# A minibinder for a Chryseobacterium DUF4294 protein

Our target is a DUF4294 domain-containing protein from Chryseobacterium.

Target sequence: MKLKLLILLLCITCAKLFSQPYYGKQNIKDLPKVEFILTDGSKADGFFVGFTYPNGTYPAFFDKDDIYNFIYKKTKTSEDEKFGADEVKSVKIYDEYGDVTSNIERLDMKYVDKDGKVNDKKKRSFQPLLYDGKIQIYGSNMKMCSTTACNYVYSQLYIRNAKDDFAVMPVDYDKLGLFAGSLYEKMVEAFRYAGRDCPEFQKYMDTFEAKIQDKDFKKALNAKFKDIRKKAFDEGKTNKLGHNATQDLLGDYMLEAYLEFYGGIIKEYEKNCPY

Starting binder, our first template: SKEEQRKLIEEMFEILKKNYPDVVEEIKENEFETNDDYFEYVVKLGAGLFLEQPPDEEDIEEFERLVREYIKLR

Computed backbone of the complex, before any changes:
């Protein structure tokens, strides 16, 4: 196994500590334990109920708003308590064995355009931490639901230099257009901004950008991701998972593949950049 | 007409089923109360899927053409 593949597998293992998004309401019988840090630095614990939109609804159909409210119970019999993203810095959700399954942070986010300019309009929401390095990746899988099924549609990703106080959005997800252009080129601009302090990293990004602009490389990359989707679907069928569980598996495979692909960029930053 | 609108949406949806057979499933008859709701669902679904894994340019152009034809009928 190649060294870069082994390193990527270790990074994926760290990312697998993040449960897929619990943006819906949890079943009251299965409420997981939660710890969270308030903006003033104080800590609290209890039982995780869910995350909601600003209007208090749980995600059900299509995520068009950022997740802003964290809902918990102090005890399993207590009333729900609600906290906004202005009140809570981070949330850790645990399984029954005491292991962290999700590490969710209040994230400030700004859009970066194709020219590398950051829009001053700030968004704030709860986002899972997927990759924790000198450059971090936050994000979650977006699903579109009918009354009978939820489909994985895309992975929503945010890139942050660990020393910055906001992440950059490579795509304006609120205004997702049919003609968005190349996702890979948009991600290049996000990484260029995150690593803007490091000239050696910018040279690497020039090489990486030239590679992803090659039509044959882009076609091969898209075919690779198509095969990953097919693999997840075939596995769901073989294991008789049903539709929604198969879509969850697909989202996991896609996130792993993205973290592998973009994790290589972060490793180059960490290798060549003192800070 | 409403039949023409529905036909355009079904053609758009067939492009999505062709390119993403592993994730795009049949929609129940009467899932959407109006053609505009169905259209918006299919456009949003296409926008998300095209973002990550665009189909060939021919299919993108045809999907765009169908969107424009629907808007003319709106």
């Amino acid at each position: 196994m190649k060294l870069k593949l082994l390193i990527l597998l270790l990074c994926i293992t760290c990312a697998k500590l993040f449960s897929q998004p619990y943006y819906g309401k949890q079943n009251i019988k299965d409420l997981p334990k939660v710890e969270f840090i308030l903006t003033d630095g104080s800590k609290a614990d209890g039982f995780f109920v869910g995350f909601t939109y600003p209007n208090g609804t749980y995600p059900a159909f299509f995520d068009k708003d950022d997740i802003y409210n964290f809902i918990y119970k102090k005890t399993k019999t207590s009333e729900d308590e609600k906290f906004g993203a202005d009140e809570v810095k981070s949330v850790k959700i645990y399984d029954e064995y005491g292991d962290v399954t999700s590490n969710i942070e209040r994230l400030d986010m700004k859009y970066v355009d194709k020219d590398g300019k950051v829009n001053d309009k700030k968004k704030r929401s709860f986002q899972p931490l997927l990759y924790d390095g000198k450059i971090q990746i936050y994000g979650s899988n977006m699903k579109m639901c009918s009354t009978t099924a939820c489909n994985y549609v895309y992975s929503q990703l945010y890139i942050r230099n660990a020393k910055d106080d906001f992440a950059v959005m490579p795509v304006d997800y609120d205004k997702l257009g049919l003609f968005a252009g190349s996702l890979y080129e948009k991600m290049v601009e996000a990484f260029r901004y995150a690593g803007r302090d490091c000239p050696e990293f910018q040279k690497y990004m020039d090489t990486f950008e030239a590679k992803i602009q090659d039509k044959d490389f882009k076609k091969a990359l898209n075919a690779k991701f198509k095969d990953i989707r097919k693999k997840a679907f075939d596995e769901g069928k073989t294991n008789k998972l049903g539709h929604n569980a198969t879509q969850d598996l697909l989202g996991d495979y896609m996130l792993e593949a993205y973290l592998e692909f973009y994790g290589g960029i972060i490793k180059e930053y960490e290798k060549n950049c003192p800070y | 007409s409403k039949e023409e609108q529905r036909k355009l949406i079904e053609e758009m949806f067939e492009i999505l089923k062709k390119n993403y057979p592993d994730v795009v499933e049949e929609i129940k008859e009467n899932e959407f109360e109006t053609n505009d709701d169905y259209f918006e669902y299919v456009v949003k679904l296409g926008a998300g899927l095209f973002l990550e894994q665009p189909p060939d340019e021919e299919d993108i152009e045809e999907f765009e053409r169908l969107v424009r034809e629907y808007i003319k009928l709106r």

Every structure and every effect on binding here is a computational prediction, with nothing measured.

## Helix 2 and its flanking loops

We begin with L45F/G48S/V67L, whose complex with the target is predicted to be far weaker than the template's. In the template, binder L45 rests on target M144 and V153, G48 lies just against target V153, Y154 and L176, and V67 grazes target L178. The variant finds no reliable placement. All three substitutions add bulk, so crowding is plausible, but we can't single one out.

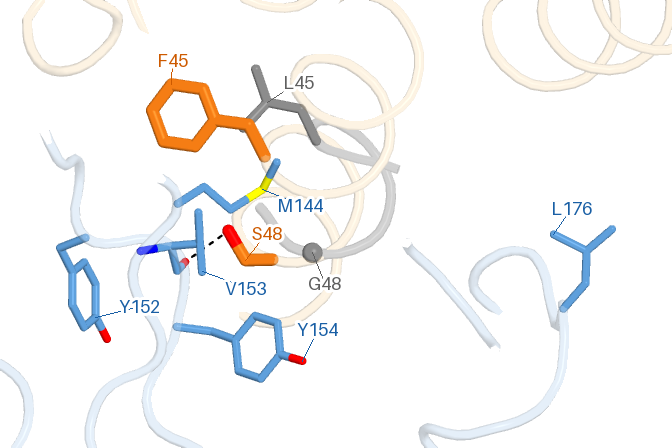
G48S and L45F beside target M144, V153, Y154 and L176, with old side chains gray, new ones orange and target residues blue. Throughout, dashed lines are the polar contacts of just the one model drawn; the text goes by what most predictions agree on, which may be fewer bonds.

Next is Y41L/L51V/Q53E, which likely binds about as well as the template. Binder position 41 still meets target M144, while the shorter V51 keeps target L183 and gives up Y154, V171 and L176. Position 53 leaves target F225 and R229 for N222 and a salt bridge with K226. The binder sits differently, so this tie says little about each substitution in the old pose. We keep the template.

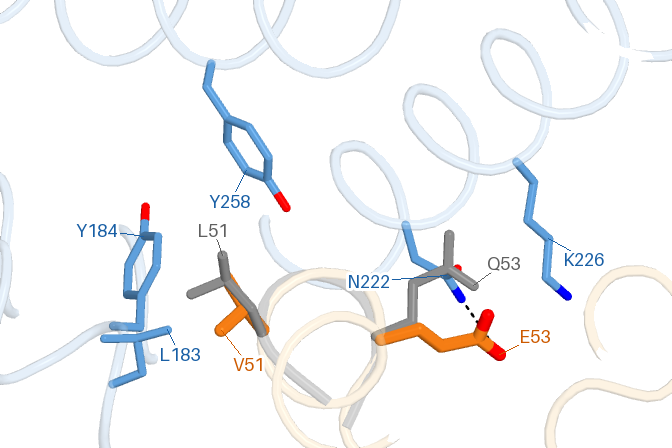
L51V and Q53E with target L183, N222, K226 and Y258, the old binder laid onto the new pose.

With E52M, the prediction falls below the template. Binder E52 hydrogen-bonds to target Y152, Y258 and the backbone of S155. Methionine lies against target Y154, L183 and Y258, but its only hydrogen bond runs from its backbone to Y258. The pose shifts, and binder K28 and E31 lose packing on target T148 and T147. Hydrophobic contact seems a poor trade for those polar bonds.

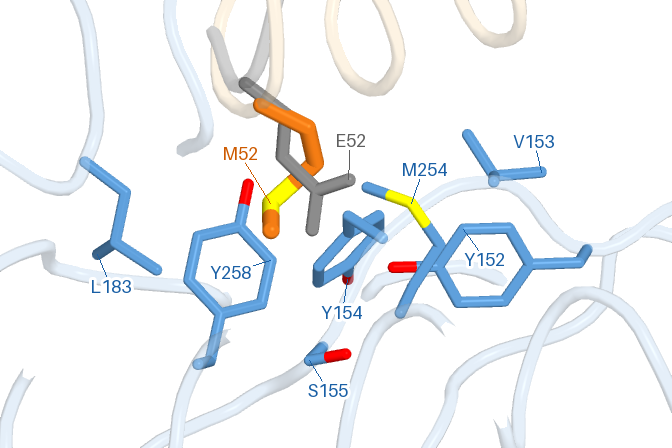
E52M among target Y152, Y154, S155, L183 and Y258.

For D22E/A47G/Q53F, we get a predicted loss of affinity. Binder position 22 gives up its salt bridge with target R229 and its contact with F233, and touches K226 instead. Removing the methyl at 47 loses the packing on target L176 and L178. F53 does lie against target N222, F225 and R229, but the binder shifts, and its K28 and E31 lose contacts with target S146 to T148.

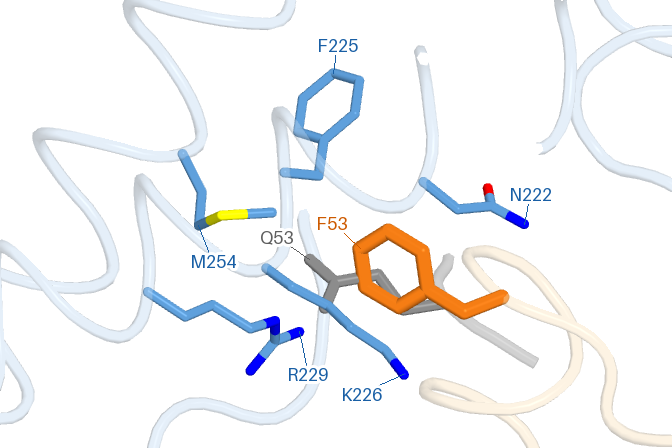
Q53F near target N222, F225 and R229.

## The long loop and the face of helix 2

In this binder, E25I is predicted to boost binding. The binder's glutamate was hydrogen-bonded to target H243, and the isoleucine has no persistent partner, although binder Q53 gains a hydrogen bond to target R229. Those contacts don't really explain the gain; perhaps isoleucine favors a more suitable loop shape. E25I becomes our template.

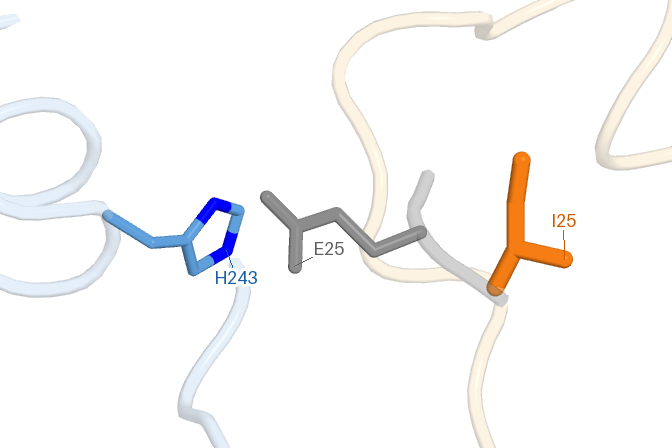
E25I beside target H243.

So how does Y41F/A47N/E64K compare with the new template? It is predicted to bind far more weakly. Before, binder Y41 meets target F61 and M144, A47 meets target L178, and E64 meets target F179. Afterwards there is no dependable pose. A polar amide against leucine could be costly, and so could the charge reversal, but we can't separate them.

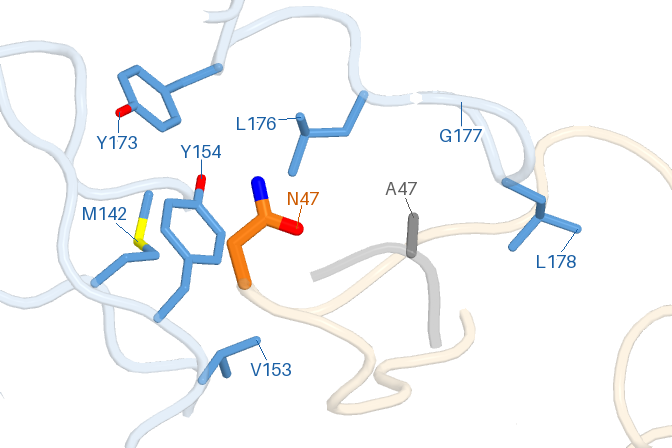
A47N near target Y173, L176, G177 and L178, the variant laid onto the earlier design's pose.

Now G48N alone: the modelled complex is far weaker than the template's. Binder G48 only brushes target V153, Y154 and L176, and with asparagine the binder has no convincing placement. Serine here was also part of a variant that lost its pose. I infer that glycine lets helix 2 approach the target closely, leaving little room for a side chain.

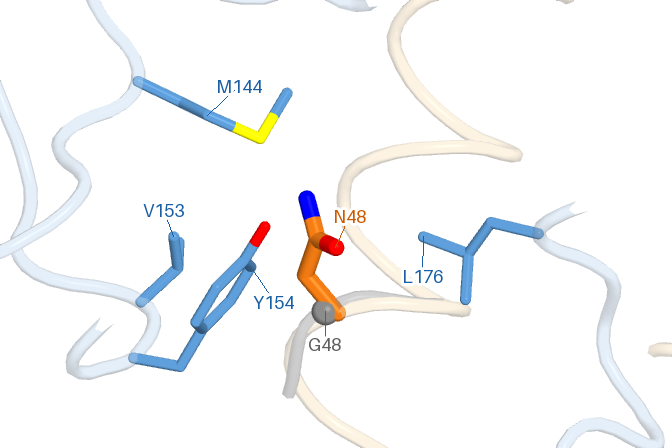
G48N facing target M144, V153, Y154 and L176.

The E52L interface is likely far worse than the template's. Binder E52 is tucked among target Y152, Y154, M254 and Y258, hydrogen-bonding to Y152, Y258 and the S155 backbone. With leucine, no trustworthy pose emerges. As with methionine, a nonpolar side chain probably covers polar groups it cannot satisfy, and leucine's branching may make the fit harder still.

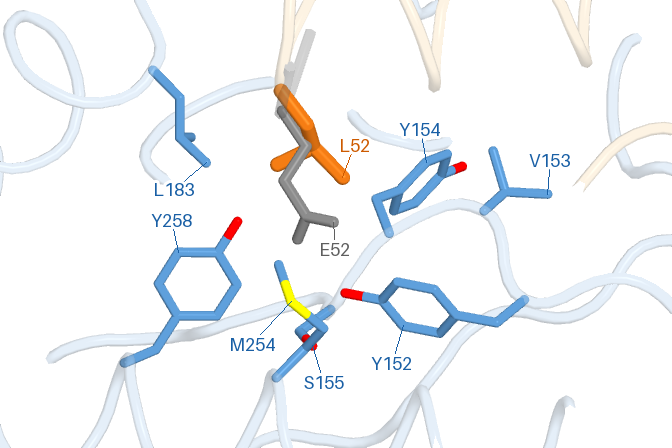
E52L among target Y152, Y154, S155, M254 and Y258.

## Where the loop meets the target's helices and strands

D22S ranks below the template in predicted binding. Binder D22 forms a salt bridge with target R229, leans on F233 and hydrogen-bonds to Q247. Serine keeps F233 and bonds to Q247 through its backbone, but the salt bridge is gone. Since this is a single substitution, it is good evidence that the aspartate contributes.

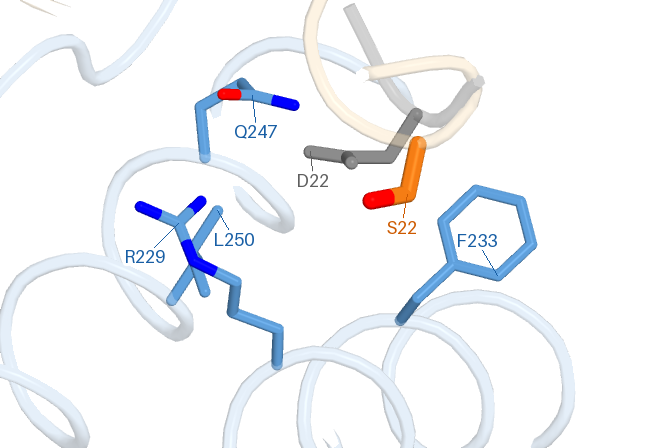
D22S beside target R229, F233 and Q247.

D22E/I27L/Q53E gives a predicted drop in affinity. Binder E22 touches target R229, K230 and F233 without forming the salt bridge, so charge alone may not suffice without aspartate's shorter reach. Binder position 27 skims target S146 either way. E53 makes salt bridges with target K226 and R229, and binder L51 gains contacts, but binder E52 loses its bond to the target's S155 backbone. New ion pairs don't guarantee a better design.

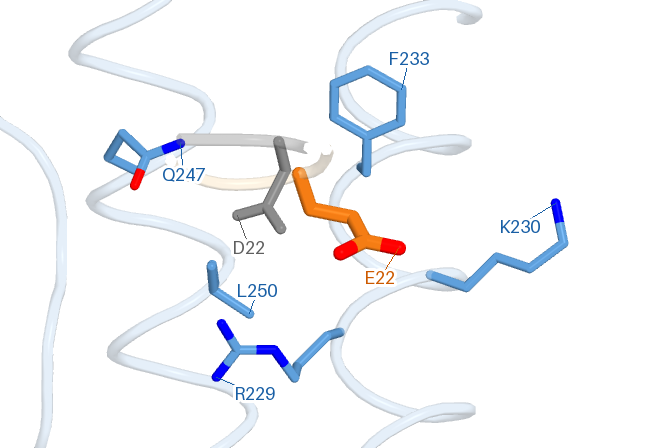
D22E near target R229, K230, F233 and Q247.

In our binder, V24G/F32R/Y41T is expected to reduce binding sharply. Binder V24 loses its packing on target A149 and H243 and its backbone bond to N151. R32 abandons target F61, and T41 scarcely reaches target M144. The pose shifts, loosening binder K28 and E31 from the target. Three hydrophobic contacts are stripped back together, which probably explains much of the loss.

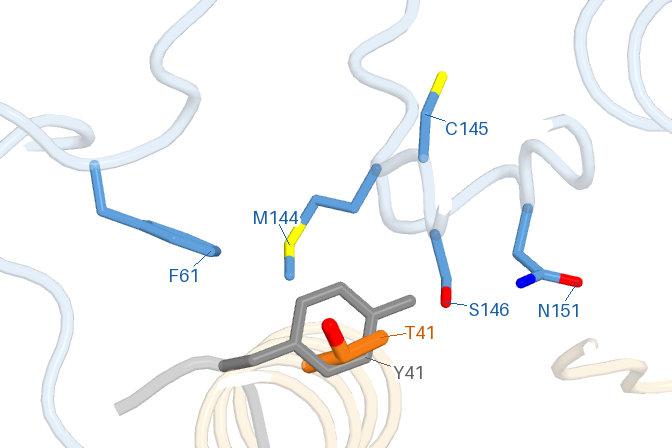
Y41T near target F61, M144 and S146.

So, Y41F/V43T/E52Q versus the template: the variant is predicted to bind tighter. Binder F41 keeps target M144 and trades F61 for C145, while T43 has no lasting target contact. Binder Q52 retains the hydrogen bonds to target Y258 and the S155 backbone, though not Y152. An amide may suit this site by keeping polar bonds without burying a charge. Binder D22 also gains target N151 and L250, and V24 gains target F233. We can't assign the credit, and all three substitutions join E25I in the template.

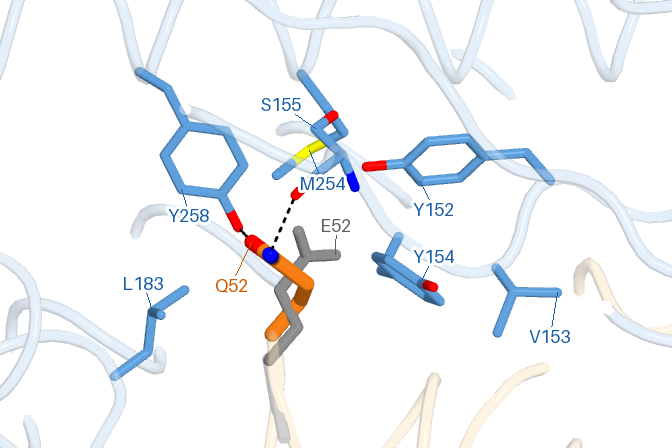
E52Q among target Y152, Y154, S155 and Y258.

## Along the loop and into helices 2 and 3

With E29S, the complex is predicted to be far weaker than the template's. Neither side chain at binder position 29 makes steady contact with the target. Yet binder D22 loses its backbone bonds to target N151 and Q247 and its packing on R229. The effect may travel through the loop's shape, but local contacts don't explain it.

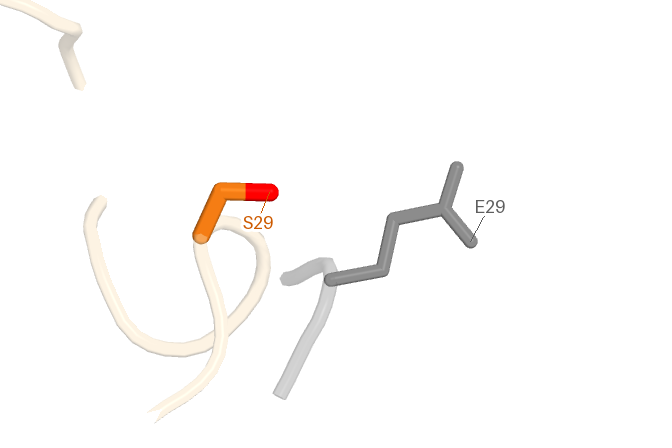
E29S, with the old binder laid onto the new pose and no target residue close enough to draw.

For E31S/L45Q/E64V, the interface is likely much poorer than the template's. Binder E31 packs against target S146 and T147 and hydrogen-bonds to both the side chain and backbone of T147; serine makes only a bond from its own backbone. Binder Q45 leaves the hydrophobic target pair M144 and V153 to bond with N151, and V64 moves from target F179 to L178. Binder D22 loses contacts again. Several supports change together, so we can't apportion the loss.

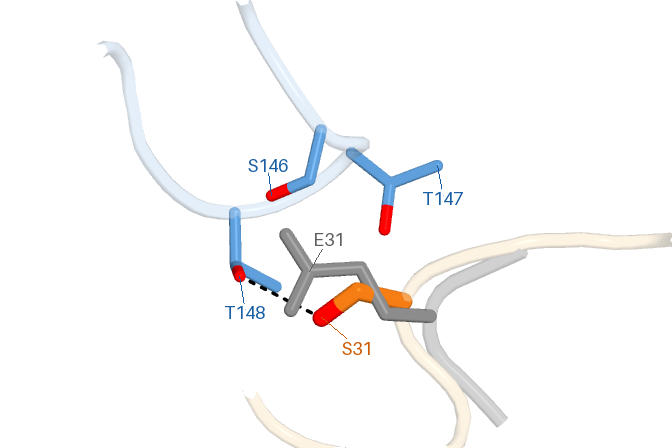
E31S beside target S146, T147 and T148, the old binder laid onto the new pose.

The prediction puts D22N/E26K/E64T far below the template. Binder N22 keeps only target F233, losing the R229 salt bridge and the backbone bonds to N151 and Q247. K26 retains a backbone bond to target S146 but lets go of T148, while T64 still touches target F179. Binder I25 also loses its backbone bond to target N151. This fits a loop peeling away from the target's strand.

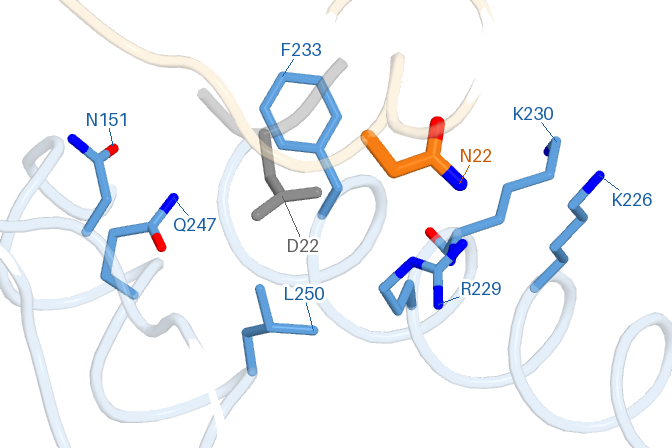
D22N near target N151, R229, F233 and Q247.

E29S/Q52G/Q53F comes out at roughly equal predicted affinity. Binder S29 still has no stable partner, and G52 gives up the hydrogen bonds to target S155 and Y258. F53 loses its bond to target R229 but packs against Y152, F225, R229 and M254. Perhaps the ring compensates, using room that glycine frees. Notice that E29S, so costly alone, is tolerated in this company, for reasons the contacts leave unclear. The template stays.

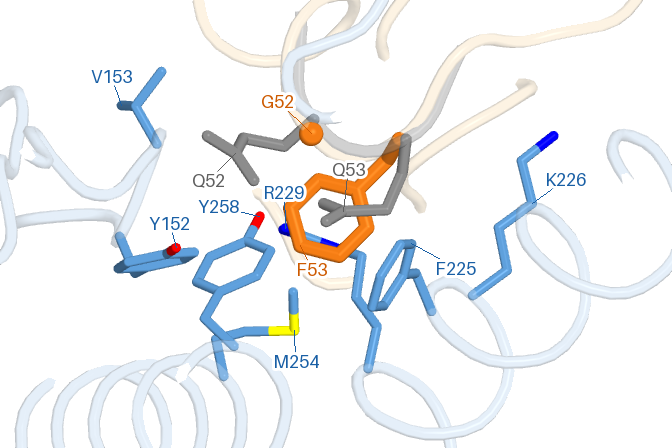
Q53F and Q52G among target Y152, F225, R229, M254 and Y258.

In this template, D22T/D37L/L45V is predicted to weaken binding greatly. Binder T22 keeps target F233 and hydrogen-bonds to R229, but loses the salt bridge and its contacts with N151, Q247 and L250. L37 adds only a glancing touch on target F61. The shorter V45 holds target M144 and loses V153. Binder I25 also loses its bond to target N151, so both loop and helix appear less well held.

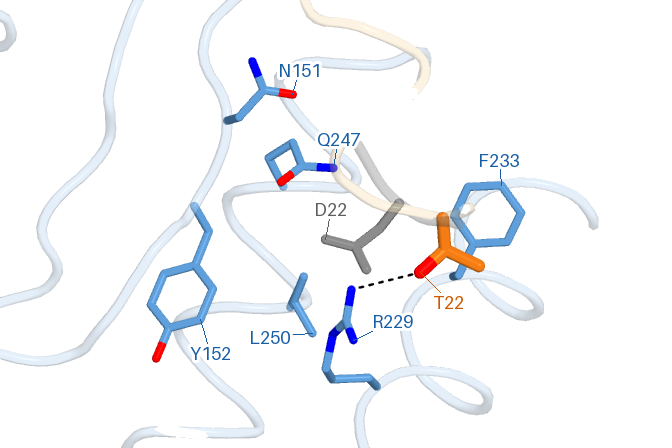
D22T near target N151, R229, F233, Q247 and L250.

## The whole interface

Our best design carries E25I/Y41F/V43T/E52Q. It is predicted to bind far better than the start, with a confidently modelled interface.

Final sequence: SKEEQRKLIEEMFEILKKNYPDVVIEIKENEFETNDDYFEFVTKLGAGLFLQQPPDEEDIEEFERLVREYIKLR

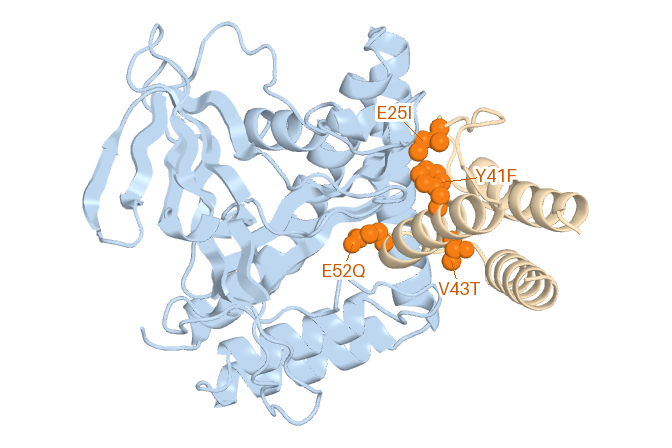
The final complex, with the target pale blue, the binder pale orange and side chains that differ from the start as orange spheres.

So what does this target want? First, the predictions favor a binder loop held along the target's strands. Binder residues 22, 24 and 25 make backbone bonds to target N151, residue 26 bonds to target S146 and T148, and E31 holds target T147. They favor aspartate at 22, paired with target R229: every variant replacing it fares worse. Hydrophobic residues suit 24 and 25, with V24 on target F233 and H243, and I25 now against target A149 and N151.

Second, they favor a close, hydrophobic face on helix 2. Binder F41, L45 and L49 cover target M144 and V153, A47 and F50 meet target L178, and L51 reaches target Y154, L176 and L183. Binder F63 and E64 extend the contact to target L178 and F179. Position 48 is best left as glycine, and every variant replacing L45 fares far worse, though always alongside other substitutions.

Third, they favor glutamine at binder position 52, as part of the combination we kept, bonding to target Y258 and the S155 backbone. Binder Q53 sits beside it on target F225 and R229. Glycine with phenylalanine at these two positions, together with E29S, only ties.

The predictions argue against leucine or methionine at 52, added bulk at 48 and losing the salt bridge at 22. They also caution against treating a loop position such as 29 as free just because it makes no steady contact with the target.